# Exploring a minibinder for a Paraglaciecola DUF6166 protein

The target is a DUF6166 domain-containing protein from Paraglaciecola.

Target sequence: MKILLRKVEGANVALVKQDELSIPEILPTRYDLFQYRGGFSWGYKGSGVKNLGYAIAARMLEDEADISVTAMNLVENILSNLDGEREHTLSHATLKDAILQA

Starting binder: MSEEEKKEKLIEQAKEAIKLLKELEELVDDENSREQISIQIKILRSYLRNGGNPASIGLSEEDFRSLVGGVIKKAEEEIKQKRKEKEEEEEEN

Co-folded model of the target and the binder:
């Protein structure tokens, strides 16, 4: 699984590919897990980056119990440290490492 | 098929995808579905406004082609389902 962070006409867009052969899909915002309507962000600590952390964590985990901890680990260990003005591709290995650093 | 013909076909598919997404937008009410439709239209419009260039949205041509095909298929299925549901509701009245 990899996460594609893209800039499209001034909007931040996140896509997910489950594997190299999979169709890219829109990564859905999880307003049910973290209620912030400002969309996705990266490159700082704030609610848009938490949105993205929860959306990624929810896609990675089947068990809801660990989603919030995983989301915060993603925010602290990778998402807030990215260049907020650039596109990124986050590999499964990178995401896994960020989760395990806690 | 030549590379020029493949690009022209993909441009036409992107236009078809937008048409289907606009039709689906008229049939759905939930905020998540409407947000996803809006993002998909934005991606497709950026591609078209840049002369059929998937790099404008940070995707390879292969990934973009897959995305467009998936959007068309899913939108057609969802439109059919939503129209069926609407017809059933009207028959109850």
């Amino acid at each position: 699984m990899k996460i594609l962070l893209r800039k499209v006409e001034g909007a931040n867009v996140a896509l997910v590919k489950q594997d190299e052969l999979s169709i890219p899909e829109i990564l859905p915002t999880r307003y049910d897990l973290f209620q912030y309507r400002g969309g996705f962000s990266w490159g700082y600590k704030g609610s848009g980056v938490k949105n993205l952390g929860y959306a990624i964590a929810a896609r990675m985990l089947e068990d809801e119990a660990d989603i919030s901890v995983t989301a915060m680990n993603l925010v602290e260990n990778i998402l807030s440290n990215l260049d907020g003005e650039r596109e990124h591709t986050l590999s499964h290995a990178t995401l896994k490492d960020a989760i395990l650093q806690a | 098929m030549s590379e020029e013909e493949k690009k022209e076909k993909l441009i036409e598919q992107a236009k078809e995808a937008i048409k289907l997404l606009k039709e689906l937008e008229e049939l759905v009410d939930d905020e998540n579905s409407r947000e996803q439709i809006s993002i998909q239209i934005k991606i497709l419009r950026s591609y078209l406004r840049n002369g059929g260039n998937p790099a404008s949205i940070g995707l390879s041509e292969e990934d973009f082609r897959s995305l467009v095909g998936g959007v068309i298929k899913k939108a057609e299925e969802e439109i059919k389902q939503k129209r069926k549901e609407k017809e059933e509701e009207e028959e109850e009245n």

All structures and binding effects described here are computed predictions, not laboratory measurements.

## I43F

Binder I43, in helix 2, rests against target V8. What does a larger, aromatic side chain do here?

Result: Predicted affinity decreases sharply, and no reliable binding pose emerges. The ring probably needs more room than this site offers.

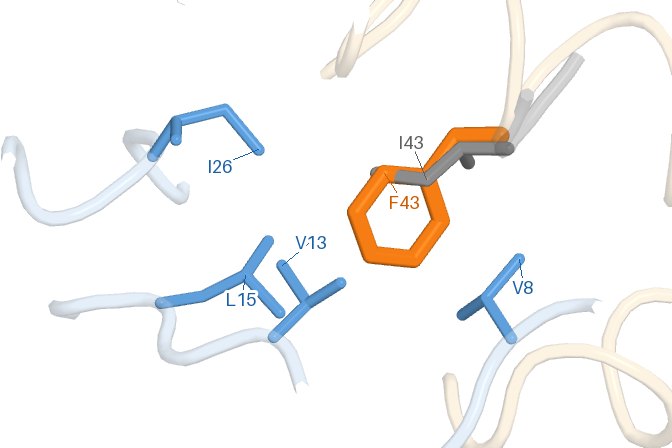
I43F beside target V8, V13, L15 and I26, with the old side chain gray, the new one orange and target residues blue. The close-ups each come from a single predicted structure, whose polar contacts are dashed; the text goes by what most predictions agree on, which may be fewer bonds.

## E31N + S46P + R49E + I57Y

Binder E31 and R49 form salt bridges with target R37 and E9, while binder S46 and I57 touch target E9 and V8, respectively. What if all four change?

Result: The modelled interaction gets much weaker, leaving the binder's placement uncertain. Proline may disrupt helix 2, and binder E49 may repel target E9.

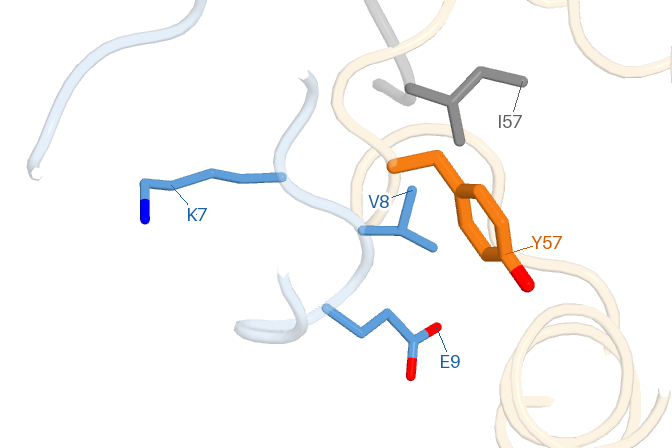
I57Y with target K7, V8 and E9.

## Q40V + R45I + S56G + G70Y

Binder Q40 lies against target I26, while binder R45, S56 and G70 only graze target E9, K7 and I23. How does this variant fare?

Result: It is predicted to bind more weakly. Binder V40 still meets target I26 and binder Y70 engages target I23, but binder K42 leaves target V8 and A11, which may outweigh the gain.

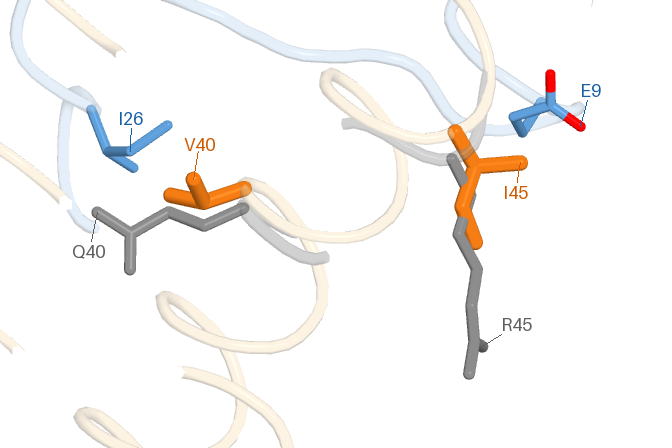
Q40V and R45I with target E9 and I26.

## I39F + I43R + L59W

Binder I39 contacts target V13 and I26, binder I43 meets target V8, and binder loop residue L59 meets target L15. What happens with bulkier side chains?

Result: Predicted affinity falls steeply, with no dependable pose. Crowding, or placing a charge on this hydrophobic patch, could be responsible.

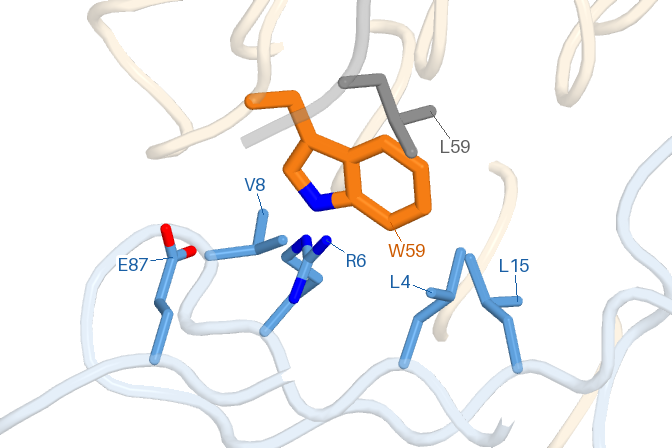
L59W with target L4, R6, V8, L15 and E87.

## I39L + I43E + R49Q + L67V

Binder I39 and I43 cover that same patch, binder R49 pairs with target E9, and binder L67 brushes target I23 and P24. What follows from replacing them?

Result: The variant is predicted to bind far more weakly and cannot be placed reliably. A carboxylate beside target V8 is a plausible cause, though it is not tested alone.

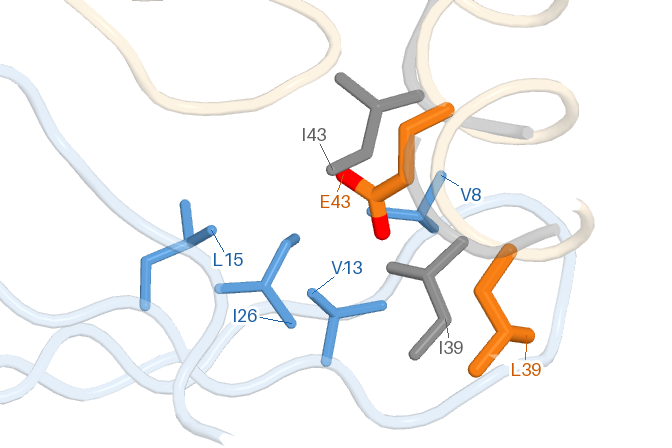
I43E and I39L, overlaid on the earlier design's pose, with target V8, V13, L15 and I26.

## L67R

Binder L67, in helix 3, only just reaches target I23 and P24. How does a longer, charged side chain compare?

Result: The modelled interaction gets much weaker. The arginine makes fuller contact with both residues, but binder K42 loses target V8 and A11. A charge probably suits these nonpolar neighbours poorly.

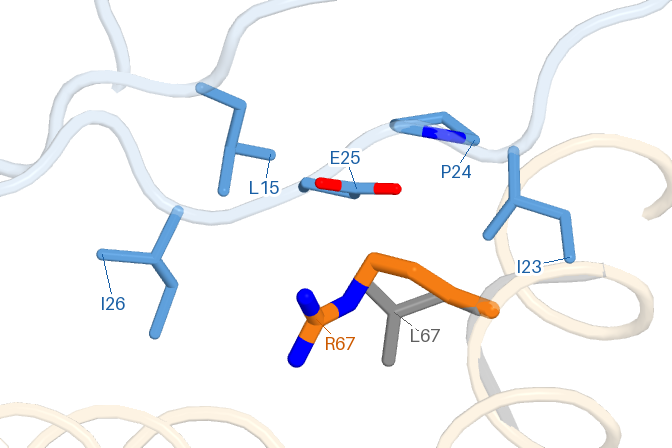
L67R with target L15, I23, P24, E25 and I26.

## N32S

Binder N32, in helix 2, lightly touches target T29 and Y31. What does a smaller polar residue change?

Result: Predicted affinity increases, and this variant replaces the starting binder as the current lead. The serine merely grazes target T29, so the contacts do not explain the gain.

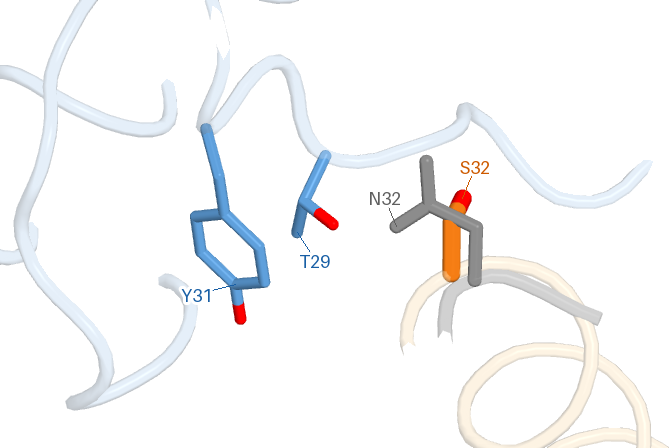
N32S with target T29 and Y31.

## E31D + S66F + L67D

Binder E31 touches target Y31 and pairs with target R37. Binder S66 meets target I23, and binder L67 skims target I23 and P24. How do these replacements play out?

Result: Modelled binding is far weaker, with no trustworthy pose. As with arginine, a charge at binder position 67 may be costly.

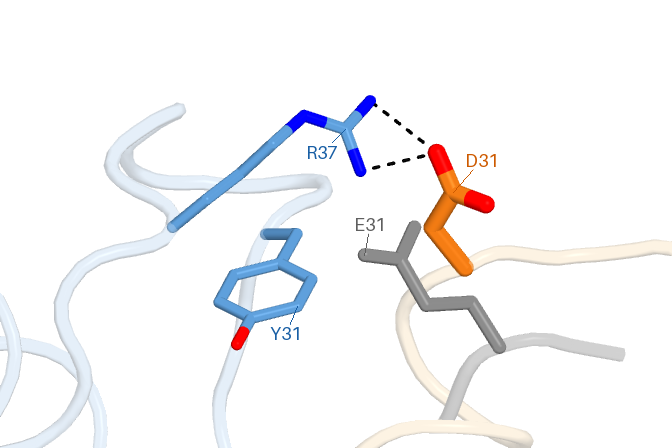
E31D with target Y31 and R37.

## Q36D + S46A + L67F

Binder Q36 and S46 sit against target I26 and E9, while binder L67 has marginal contact with target I23 and P24. What does this combination do?

Result: It is predicted to bind more tightly and becomes the current lead. Binder D36 touches target I26, P28 and T29, hydrogen bonding to the threonine's backbone and side chain. Binder F67 reaches target L15, E25 and I26, and binder A46 stays on target E9.

Binder S32 also gains hydrogen bonds to target T29, while binder E35 loses its bonds to target T29 and Y31, and binder K42 leaves target V8. Both the polar network and the aromatic packing may contribute.

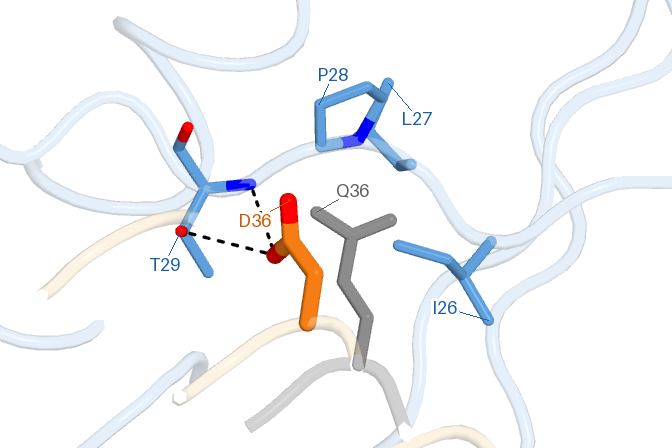
Q36D with target I26, L27, P28 and T29.

## A46S + L59V + D63N

Binder A46 contacts target E9, and binder L59 grazes target L4. Binder D63 forms a salt bridge with target K17 and touches target P24. What is the effect of replacing all three?

Result: Predicted affinity decreases greatly, and the pose becomes uncertain. Shortening binder L59 while removing the salt bridge might loosen this side of the interface.

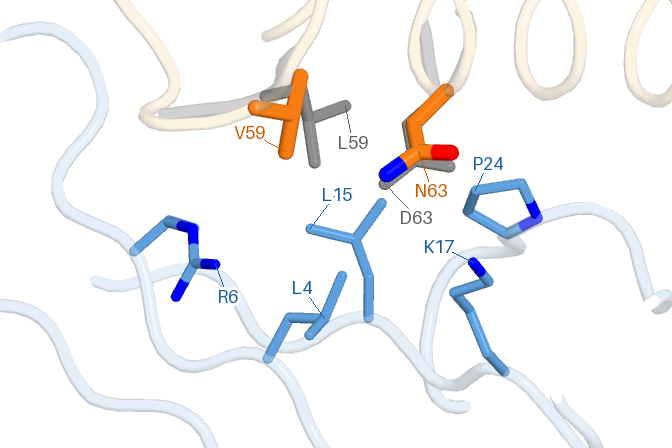
D63N and L59V, overlaid on the earlier design's pose, with target L4, R6, L15, K17 and P24.

## S32V + A46K + N50Y + D63V

Binder S32 hydrogen bonds to target T29 and touches target Y31. Binder A46 and, faintly, N50 meet target E9, while binder D63 pairs with target K17. How does the interface respond?

Result: The modelled interaction gets far weaker, without a credible pose. Valine lacks the serine's hydroxyl, which may matter, but four simultaneous replacements obscure the cause.

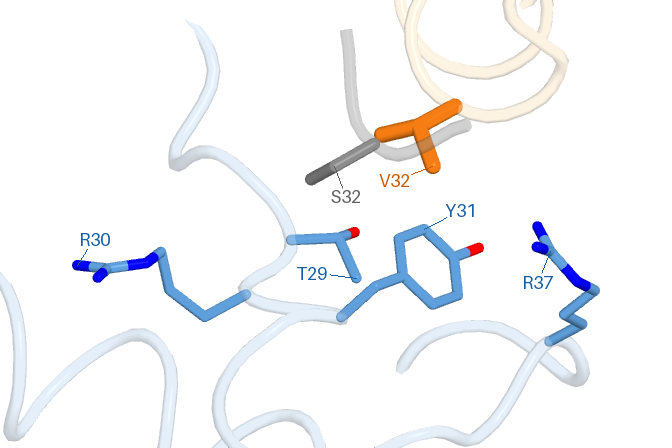
S32V with target T29, R30, Y31 and R37.

## E35D + I57T + L59I + D63S

Binder E35 and I57 lean on target Y31 and V8, binder L59 brushes target L4, and binder D63 engages target K17 and P24. Where does this variant land?

Result: It is predicted to bind more weakly. Binder D35 hydrogen bonds to target Y31, and binder I59 gains target L15 as binder F67 loses it. Binder T57 and S63 scarcely reach target V8 and P24, and the salt bridge disappears. Thinner packing probably outweighs the additions.

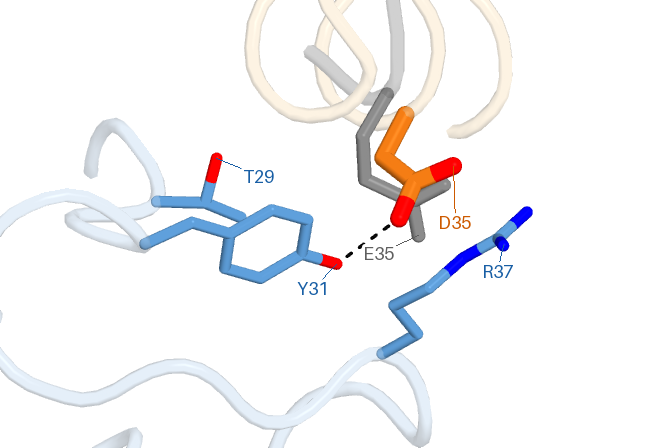
E35D with target T29, Y31 and R37.

## A46F + R49S + D63F

Binder A46 touches target E9, and binder R49 and D63 form salt bridges with target E9 and K17. What if two rings and a serine take their places?

Result: Predicted affinity is about unchanged, so the current lead stays. Binder S49 makes no lasting contact, but binder F46 covers target V8 and E9, and binder F63 covers target L4, K17 and P24. New packing may compensate for the lost salt bridges.

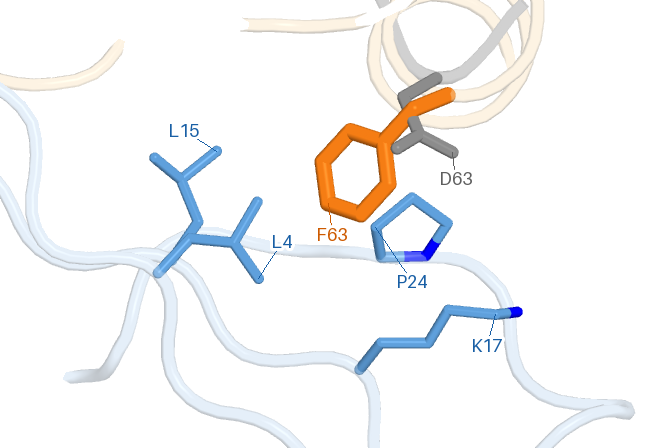
D63F with target L4, L15, K17 and P24.

## E31P + E35Q + I57V + S66M

Binder E35 rests on target Y31, which binder E31 now only grazes. Binder I57 and S66 contact target V8 and I23. What comes of these replacements?

Result: The modelled interaction gets stronger, making this the current lead. Binder P31 settles against target Y31, binder Q35 against target T29 and Y31, and binder M66 against target I23 and P24. Binder V57 keeps target V8, while binder S32 trades some hydrogen bonding with target T29 for the backbone of target Y31. Broader packing along this target loop may explain the gain.

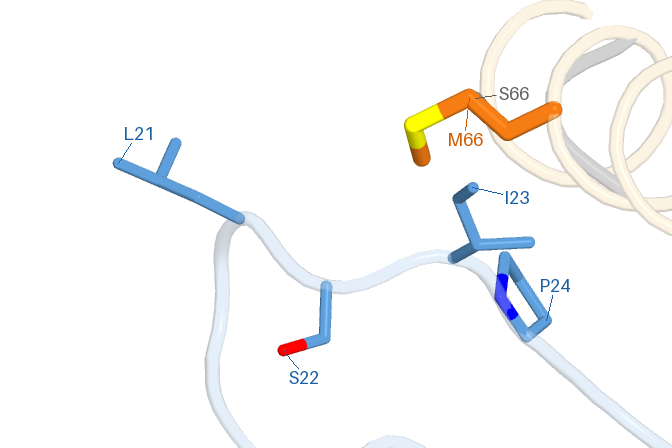
S66M with target L21, S22, I23 and P24.

## S32Q + D36L + S56Y + G58D

Binder S32 and D36 hydrogen bond to target T29. In the binder's loop, S56 skims target K7 and the G58 backbone bonds to target R6. What happens when they are replaced?

Result: Predicted affinity drops sharply. Binder Q32 bonds to target T29, but binder L36 retains only target I26, and binder P31 and Q35 lose their packing. Binder Y56 finds no stable partner. Binder D58 keeps the backbone bond but lies near target E87, so repulsion may compound the lost contacts.

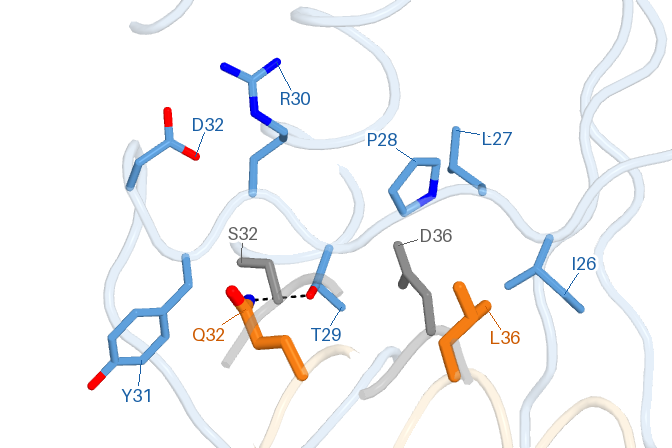
D36L and S32Q with target I26 through D32.

## S38K

Binder S38, in helix 2, has no consistent target contact. What does lysine do there?

Result: The modelled interaction stays about the same, and the current lead is kept. Lysine also finds no steady partner, which likely explains this.

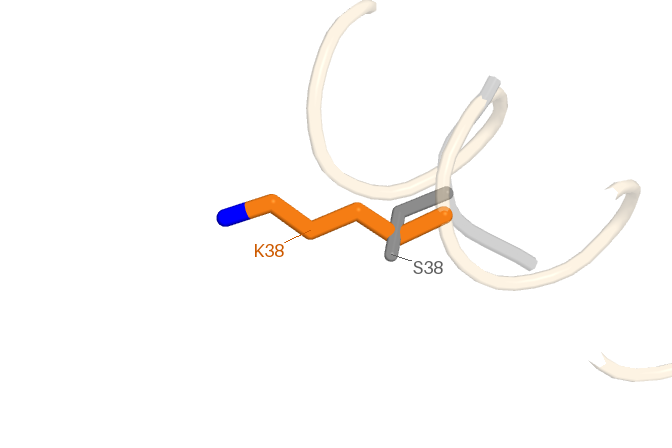
S38K, with no target residue close enough to draw.

## D36T + I41L + I43V

Binder D36 bonds to target T29 and touches target I26 and P28. Binder I43 now meets target V13, while binder I41 has no regular target partner. How does this variant compare?

Result: It is predicted to bind about as tightly and is not carried forward. Binder T36 contacts only target I26, binder V43 keeps target V13, and binder L41 stays off the interface. The aspartate's hydrogen bonds therefore seem dispensable in this setting.

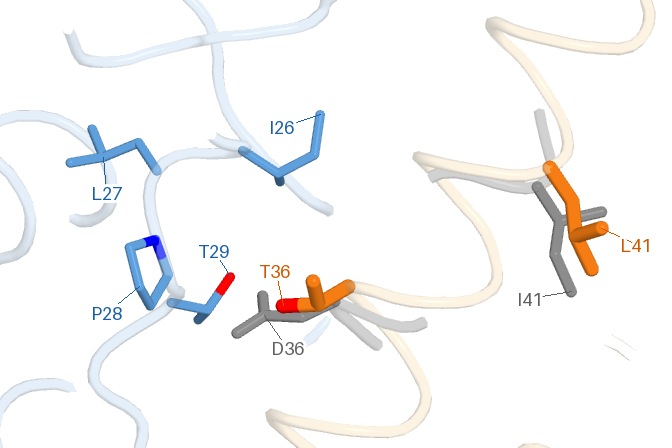
D36T and I41L with target I26, L27, P28 and T29.

## What does this target want from a binder?

The best design carries E31P + N32S + E35Q + Q36D + S46A + I57V + S66M + L67F. It is predicted to bind much more tightly than the start, with a confidently modelled interface.

Final binder: MSEEEKKEKLIEQAKEAIKLLKELEELVDDPSSRQDISIQIKILRAYLRNGGNPASVGLSEEDFRMFVGGVIKKAEEEIKQKRKEKEEEEEEN

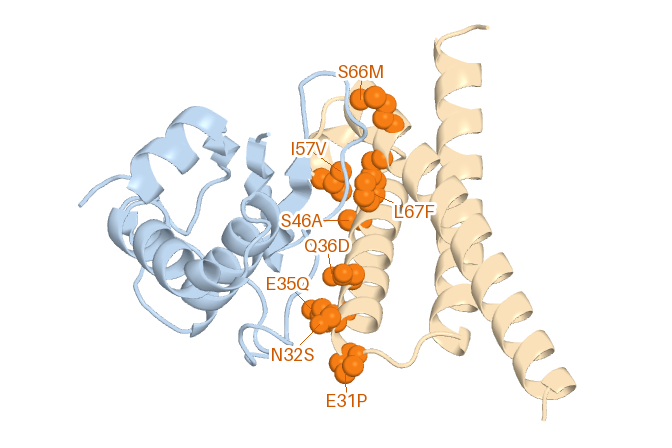
The final complex, with the target pale blue, the binder pale orange and side chains that differ from the start as orange spheres.

The predictions favor a hydrophobic centre: aliphatic binder I39, I43 and V57 against target V13 and V8, with larger binder M66 and F67 against target I23, P24, L15 and I26. Near target T29 and Y31, they favor small polar side chains at binder positions 32 and 36, alongside packing from binder P31 and Q35. Of the retained replacements, only N32S is tested alone.

Binder G58 supplies a backbone hydrogen bond to target R6. Binder R49 and D63 supply salt bridges to target E9 and K17, although aromatic packing appears able to substitute for them.

The clearest things to avoid are phenylalanine at binder position 43 and arginine at 67. Combined variants also suggest avoiding other charges at those positions, larger residues at binder position 32, proline at 46, and acidic side chains facing target E9 or E87.